Engineer: The surface this antibody Fv covers on Diadema ISG15, a ubiquitin-like protein, takes in helical residues, a strand, neighbouring loops and both tails. Numbering runs sequentially along each chain.

The target is MSSNKKHPPGGNRGNEPDRKRPVPIRINNAGRTTTVDVDLGTSQDQFLDIVSDHLDIARRQMYLTFESKPLSGMASLADAGIKENGTVHVNMRLRGG

The starting Fv is VH: EVKLEESGGGLVQAGGSMKLSCVASGFIFSKNFMNWVRQSPEKGLEWVAEIEKPSKNTATHYAESVKGRFSISRDDSRSTVYLQMNNLRAEDTGIYYCTRIVDIHYGEMDYWGQGTSVTVSS VL: DIVLTQSPASLAVSPGQRATISCRPSESVSLLGINLLNWFQQKPGQPPKLLIYAGSNLESGVPARFTGSGSGTDFSLNIHPMEEDDIAMYFCQQSIQLPLTFGGGTKLEIK

Modelled complex:
């Protein structure tokens, strides 16, 4: 347990006595769409890890949005309103500097 | 309680090498981005390097002034981050702090070690 | 690289009065309505200590007399009322992009 709870976790990561089945989520990066299968109980922070590995883009170089709102923190994908076949956008974080 | 403890600093000749260590406790090390920041009277606080949370290809990032000379690494089984410093220059002199970032979105460095002093003599 | 210009470089304030420290990034540090600018206090012989994150959020355990405000390219740290314990260097830092950069610092003293 970390003492890093300054950003309140949103959403309901309640009991998970059994695993939910992964669903396809569309990942749009610069107009090109690919798909990852993910359990909607996954935290938004962990989802950044999954997308980073999927696209081979460092976490530092991007940020994710759903319906124009950033995905971050310990709230789940379901808490962000993401459902099967929902589209998450990849945005490049680094500026030419 | 969160604790970061740097070690390995000292006096070194220009062109030499030195390896710094930072041992962490009180948090889940593998869920954290780890950073080195140095401080000198001439340049103030200067970010040096960052290593991301572990992944298949754990990403590392460097300030331009140290790229190619410094290497950041982590050993999560020992909750330790390292900074290998090669081909040291006088301008690398300073106090080196280890710090963490939990949430990359906000990027705040909420805990810092006490620092380890590095002096590079000509 | 984003340059953070702090002013003034040095400030002397009487106890009980207000201290205001400015930080001006060379380009916007706001992302989707979130100000990615942090404030640190550093006392002699100590590491920096986080005071304010994301422009205006008070770090746990930091007294409420510290307030952060601003957006984009214009930020302020206010200390009111000023206390002797607040004698320190103060730094701003942007976290919107690499390289992470810090302001040059503001020295706060008792007048």
């Amino acid at each position: 347990m970390s003492s890093n709870k300054k950003h309140p976790p949103g959403g309901n990561r309640g009991n998970e006595p059994d695993r939910k089945r992964p669903v396809p989520i569309r990942i749009n990066n610069a107009g090109r769409t690919t798909t990852v299968d993910v359990d909607l109980g996954t935290s938004q922070d962990q989802f950044l890890d999954i997308v980073s590995d999927h696209l081979d883009i460092a976490r530092r170089q991007m940020y994710l949005t759903f319906e124009s709102k950033p995905l971050s923190g310990m709230a789940s994908l379901a808490d962000a309103g993401i459902k099967e076949n929902g589209t998450v956008h990849v945005n490049m974080r680094l500026r030419g500097g | 309680e969160v604790k970061l403890e740097e070690s390995g600093g000292g006096l070194v000749q220009a062109g030499g090498s030195m390896k710094l260590s930072c041992v962490a406790s009180g948090f889940i090390f593998s869920k954290n981005f780890m950073n080195w920041v140095r401080q000198s009277p001439e340049k103030g606080l200067e970010w040096v390097a960052e290593i991301e949370k572990p992944s298949k290809n754990t990403a590392t990032h460097y300030a331009e002034s140290v790229k190619g000379r410094f290497s950041i690494s982590r050993d999560d089984s020992r909750s330790t981050v390292y900074l290998q410093m090669n081909n040291l220059r006088a301008e690398d002199t300073g106090i080196y702090y280890c710090t963490r970032i939990v949430d990359i979105h906000y990027g705040e460095m909420d805990y810092w070690g006490q620092g380890t002093s590095v002096t590079v003599s000509s | 690289d984003i340059v953070l210009t702090q002013s003034p470089a040095s400030l002397a304030v009487s106890p009980g009065q207000r201290a205001t420290i400015s930080c001006r990034p060379s380009e916007s540090v706001s992302l989707l309505g979130i100000n990615l600018l942090n404030w640190f206090q550093q006392k002699p012989g100590q590491p920096p200590k986080l005071l304010i994150y994301a422009g205006s959020n008070l770090e746990s355990g930091v007294p409420a007399r510290f307030t952060g405000s601003g957006s984009g390219t214009d930020f302020s740290l206010n200390i009111h009322p000023m206390e002797e314990d607040d004698i320190a260097m103060y730094f701003c830092q942007q976290s919107i992009q690499l390289p992470l950069t810090f302001g040059g610092g503001t020295k706060l003293e008792i007048k």

Analyst: The heavy chain sits mainly over the target's R59 and R60, and the light chain over Y63 and R95. Every structure and outcome here is a computer prediction, not a measurement. Each mutant is compared with its parent, the best design up to then.

Engineer: What happens to binding with heavy E50Y?

Analyst: It probably deteriorates sharply. E50, in CDR-H2, lies against the target's R60 and forms a salt bridge with it. Tyrosine is neutral and bulkier, so lost charge or crowding could be responsible. The mutant has no reliable pose to tell them apart.

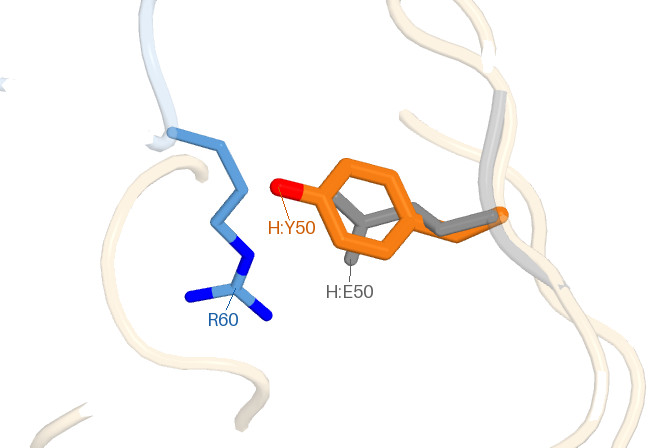
Heavy E50Y overlaid on the parent's pose near R60, with the old side chain gray, the new one orange and target residues blue. Only one of the repeated predictions is pictured each time, with dashes for its possible hydrogen bonds; the text follows the consensus of the predictions, so the two can differ.

Engineer: True or false: light L98H strengthens binding.

Analyst: False; predicted binding gets much weaker. L98, in CDR-L3, also rests on R60. A polar ring may suit the arginine's hydrocarbon stem less well than leucine does, though this mutant's placement is uncertain too.

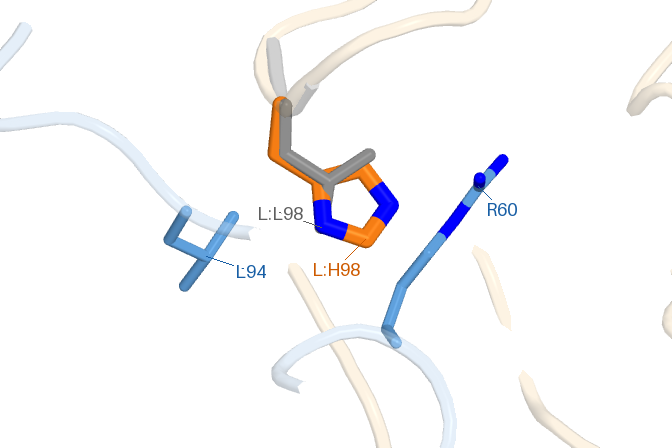
Light L98H overlaid on the parent's pose near the target's R60 and L94.

Engineer: Would you expect heavy K53L to destabilise the complex?

Analyst: Yes, it is likely destabilised severely. K53, in CDR-H2, forms salt bridges with the target's helical D45 and D49, and its backbone hydrogen-bonds to R59. No trustworthy pose emerges, but leucine cannot pair with those acids, which plausibly explains the loss.

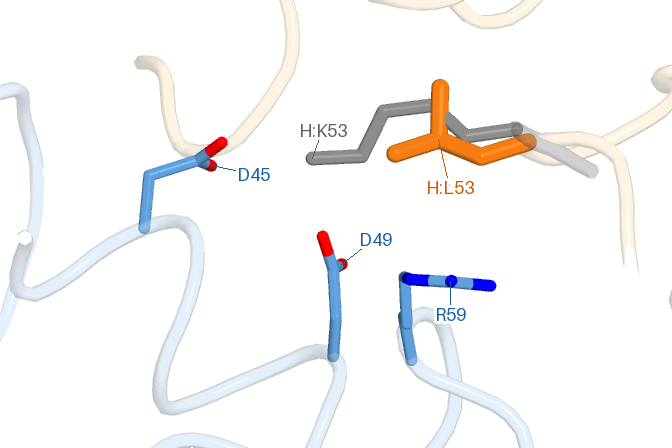
Heavy K53L overlaid on the parent's pose near the target's D45, D49 and R59.

Engineer: Say whether light L31H raises binding.

Analyst: It doesn't; predicted binding falls steeply. Leucine and histidine at this CDR-L1 position both lie against the target's Y63, so the contacts don't explain it. Burying a more polar group may be costly.

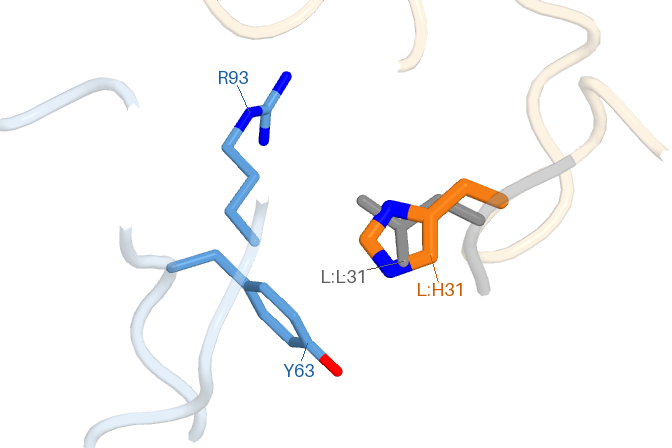
Light L31H beside the target's Y63 and R93.

Engineer: Can you tell me whether heavy K56P with light L32V damages the interface?

Analyst: Yes, binding likely suffers. In CDR-H2, K56 only grazes the target's D53, and proline makes no lasting contact. In CDR-L1, L32 covers Y63 and P70, whereas the shorter valine meets T65. The pose shifts, and heavy E52 loses its hydrogen bond to R59's backbone. Either substitution could be responsible.

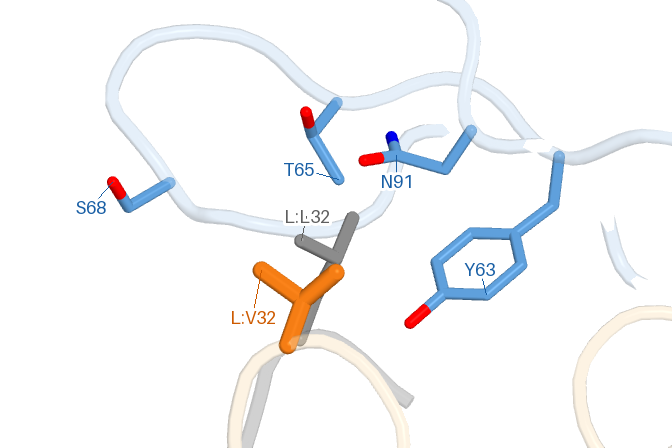
Light L32V near the target's Y63, T65 and S68, with the parent overlaid on the new pose.

Engineer: Is it correct that heavy I101T with light L31W outperforms the parent?

Analyst: Incorrect; it is predicted to underperform badly, with no dependable pose. I101, in CDR-H3, only brushes R60, while L31 rests on Y63. Tryptophan may be too large there, but the threonine's effect can't be separated out.

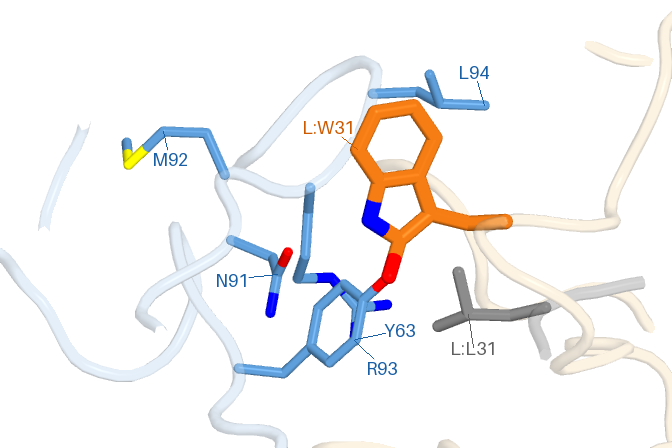
Light L31W near the target's Y63, R93 and L94.

Engineer: What happens with heavy P54A plus light E27I?

Analyst: Binding probably stays level. Proline and alanine both just skim R59 from CDR-H2. Isoleucine removes the CDR-L1 salt bridge from E27 to the target's R95, and heavy D110 loses its bridge to K6. Those bridges seem dispensable here, unless the alanine compensates. Neither substitution is kept.

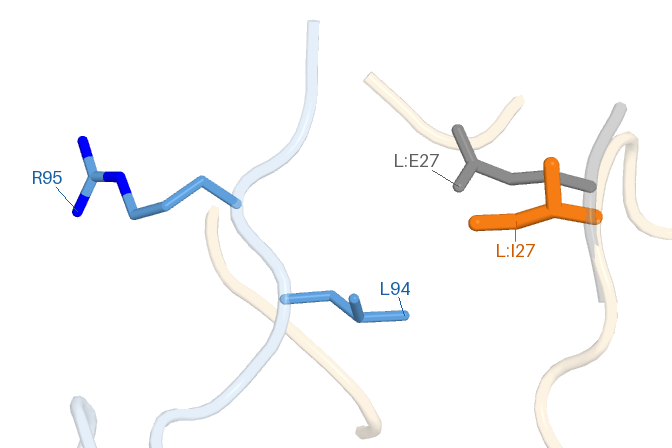
Light E27I near the target's L94 and R95.

Engineer: True or false: light Y53M with light Q97Y strengthens binding.

Analyst: True, predicted binding improves, and this mutant becomes the parent. Methionine gives up framework Y53's packing and hydrogen bond with the target's K6. In CDR-L3, Q97 touches only R95, but tyrosine spreads along R93, L94 and R95. Elsewhere, heavy H61 reaches Q61, heavy H105 adds a hydrogen bond to R93, and light L100 meets R60. The broader packing may help, though this pair alone can't assign credit.

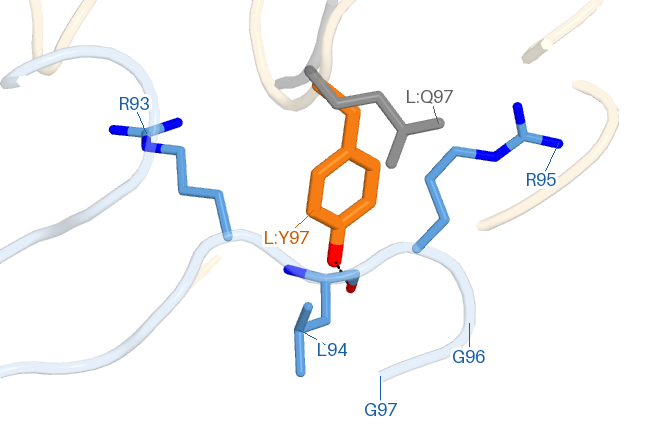
Light Q97Y beside the target's R93, L94 and R95.

Engineer: Would you expect the reversion light Y97Q to destabilise the complex?

Analyst: Yes, it is likely destabilised heavily. Glutamine retreats to R95 alone, and those gains at H61, H105 and L100 vanish. Because light M53 is still present, this points to the tyrosine as the useful substitution.

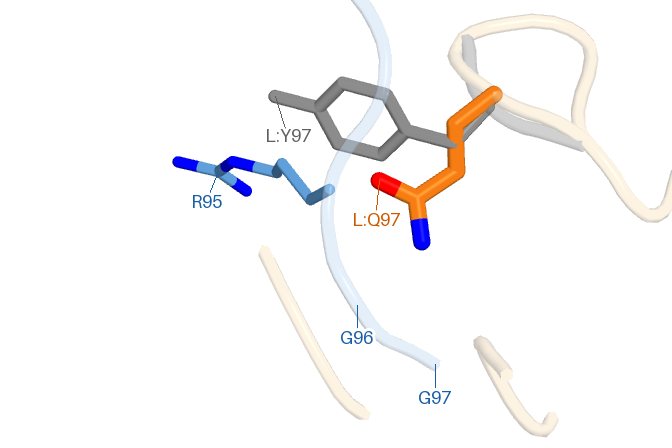
Light Y97Q near the target's R95, G96 and G97, with the parent overlaid on the new pose.

Engineer: Say whether light E27W raises binding.

Analyst: It doesn't; it lowers predicted binding greatly. The R95 salt bridge goes, tryptophan finds no stable partner, and heavy H105 loses its hydrogen bonds to R93. The mutant containing E27I holds level without that bridge, so bulk may matter more than charge, although the parents differ.

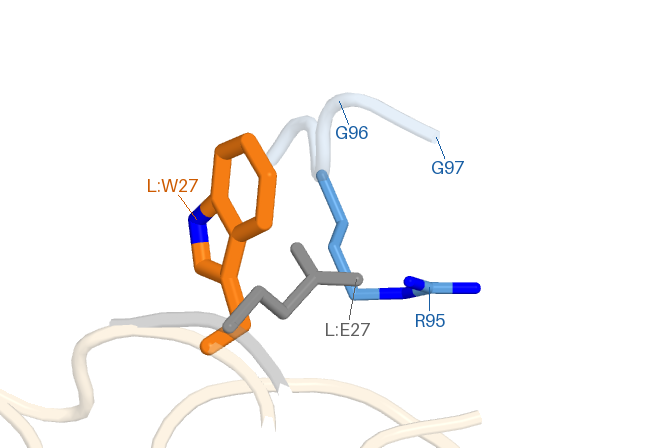
Light E27W near the target's R95, G96 and G97.

Engineer: Can you tell me whether heavy I104A damages the interface?

Analyst: Yes, binding likely suffers. I104, in CDR-H3, presses against R60, whereas alanine offers just a backbone hydrogen bond to it. Heavy E52 also loses its salt bridge with R59, suggesting that isoleucine's bulk helps seat the neighbouring loop.

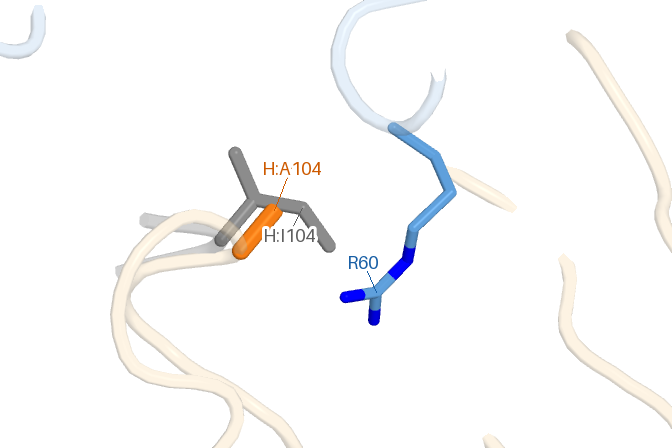
Heavy I104A beside the target's R60, with the parent overlaid on the new pose.

Engineer: Is it correct that light Y97G outperforms the parent?

Analyst: Incorrect; it is predicted to fall far short. Glycine has no side chain to lay along R93, L94 and R95, and keeps no consistent contact. As with glutamine, the H61 and L100 contacts disappear, so the ring seems to steady the wider interface.

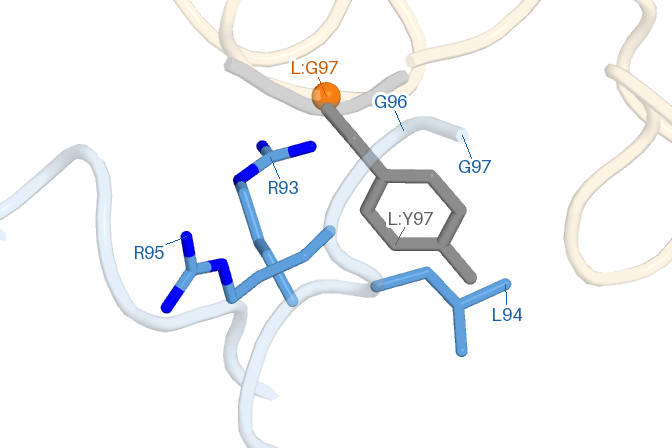
Light Y97G near the target's R93, L94 and R95.

Engineer: What happens with light L100H?

Analyst: Binding probably deteriorates sharply. This CDR-L3 position trades packing on R60 for a hydrogen bond to it, while heavy H105 loses touch with P70 and its backbone bond to R93. The new polar contact apparently can't repay the disturbed fit.

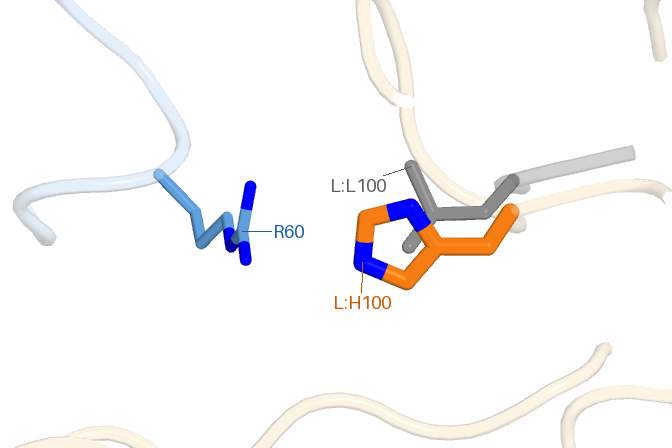
Light L100H beside the target's R60.

Engineer: True or false: heavy I104T strengthens binding.

Analyst: False; predicted binding gets much weaker. Threonine leaves R60 and barely reaches D45, and heavy E52 comes off A58. It is branched like isoleucine but smaller and polar. Together with alanine, it suggests a need for a sizeable nonpolar side chain.

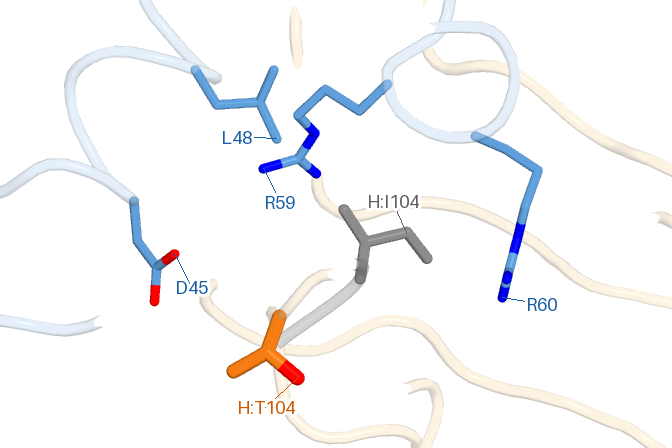
Heavy I104T near the target's D45, L48, R59 and R60.

Engineer: Would you expect heavy K53R to destabilise the complex?

Analyst: No, the complex is likely stabilised, and this becomes the parent. Arginine keeps the salt bridges to D45 and D49, packs against D49 and hydrogen-bonds to D45's backbone. Nearby, heavy S55 gains a hydrogen bond to R59, and heavy K56 a backbone one to D53. Unlike leucine, arginine preserves the charge, and its broad guanidinium group can reach more partners, which may outweigh repulsion from R59.

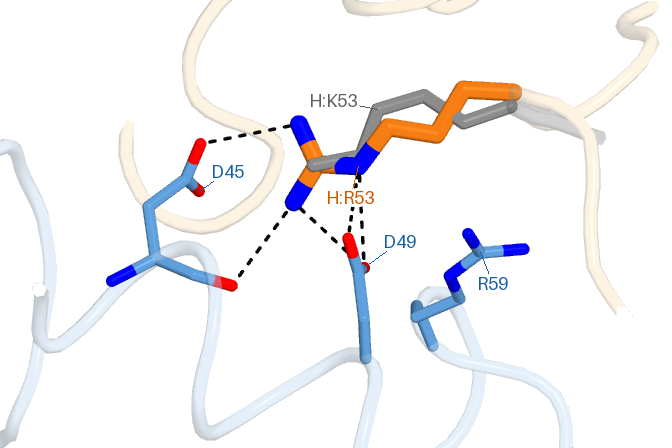
Heavy K53R near the target's D45, D49 and R59, with the parent overlaid on the new pose.

Engineer: Say whether heavy H105F raises binding.

Analyst: It does, in the prediction, and it is kept. In the parent, this CDR-H3 histidine touches S72 and hydrogen-bonds to R93. Phenylalanine lies against Y63 and P70 and bonds to R93 through its backbone. Light I34 also meets P70, and heavy D103 hydrogen-bonds to S72. A nonpolar ring plausibly suits the tyrosine and proline better.

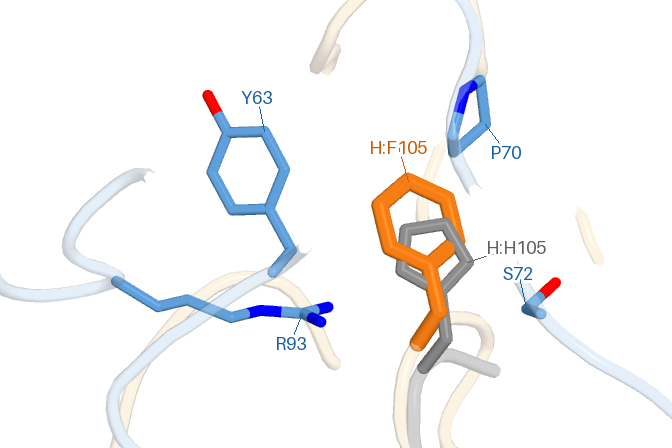
Heavy H105F among the target's Y63, P70, S72 and R93.

Engineer: Which design comes out best overall?

Analyst: That last mutant, carrying heavy K53R and H105F with light Y53M and Q97Y. It is predicted to bind far better than the start, with a confidently modelled interface.

Its sequence is VH: EVKLEESGGGLVQAGGSMKLSCVASGFIFSKNFMNWVRQSPEKGLEWVAEIERPSKNTATHYAESVKGRFSISRDDSRSTVYLQMNNLRAEDTGIYYCTRIVDIFYGEMDYWGQGTSVTVSS VL: DIVLTQSPASLAVSPGQRATISCRPSESVSLLGINLLNWFQQKPGQPPKLLIMAGSNLESGVPARFTGSGSGTDFSLNIHPMEEDDIAMYFCQQSIYLPLTFGGGTKLEIK

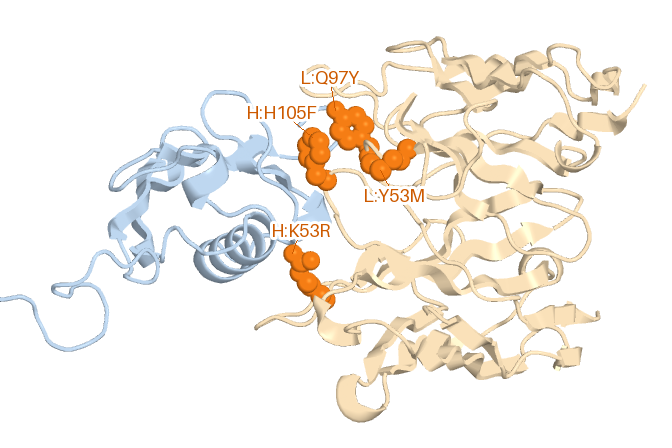
The final complex, with the target pale blue, the binder pale orange and side chains that differ from the start as orange spheres.

Engineer: So what does this target want from a binder?

Analyst: The predictions favor a positive charge at heavy 53, preferably arginine, facing D45 and D49. Around R59 and R60, they favor keeping the acidic heavy E50 and E52, with nonpolar packing from heavy I104 and light L98. The Y63 and P70 patch suits light L31 and L32 and a phenylalanine at heavy 105, while the stretch from R93 to R95 suits a tyrosine at light 97. Contacts with the N-terminal K6 and H7 appear expendable, since the final design does without them.

The predictions argue against neutral replacements at heavy 50 or 53, smaller side chains at heavy 104 or light 97, tryptophan at light 27, and histidine in place of the leucines at light 31, 98 and 100.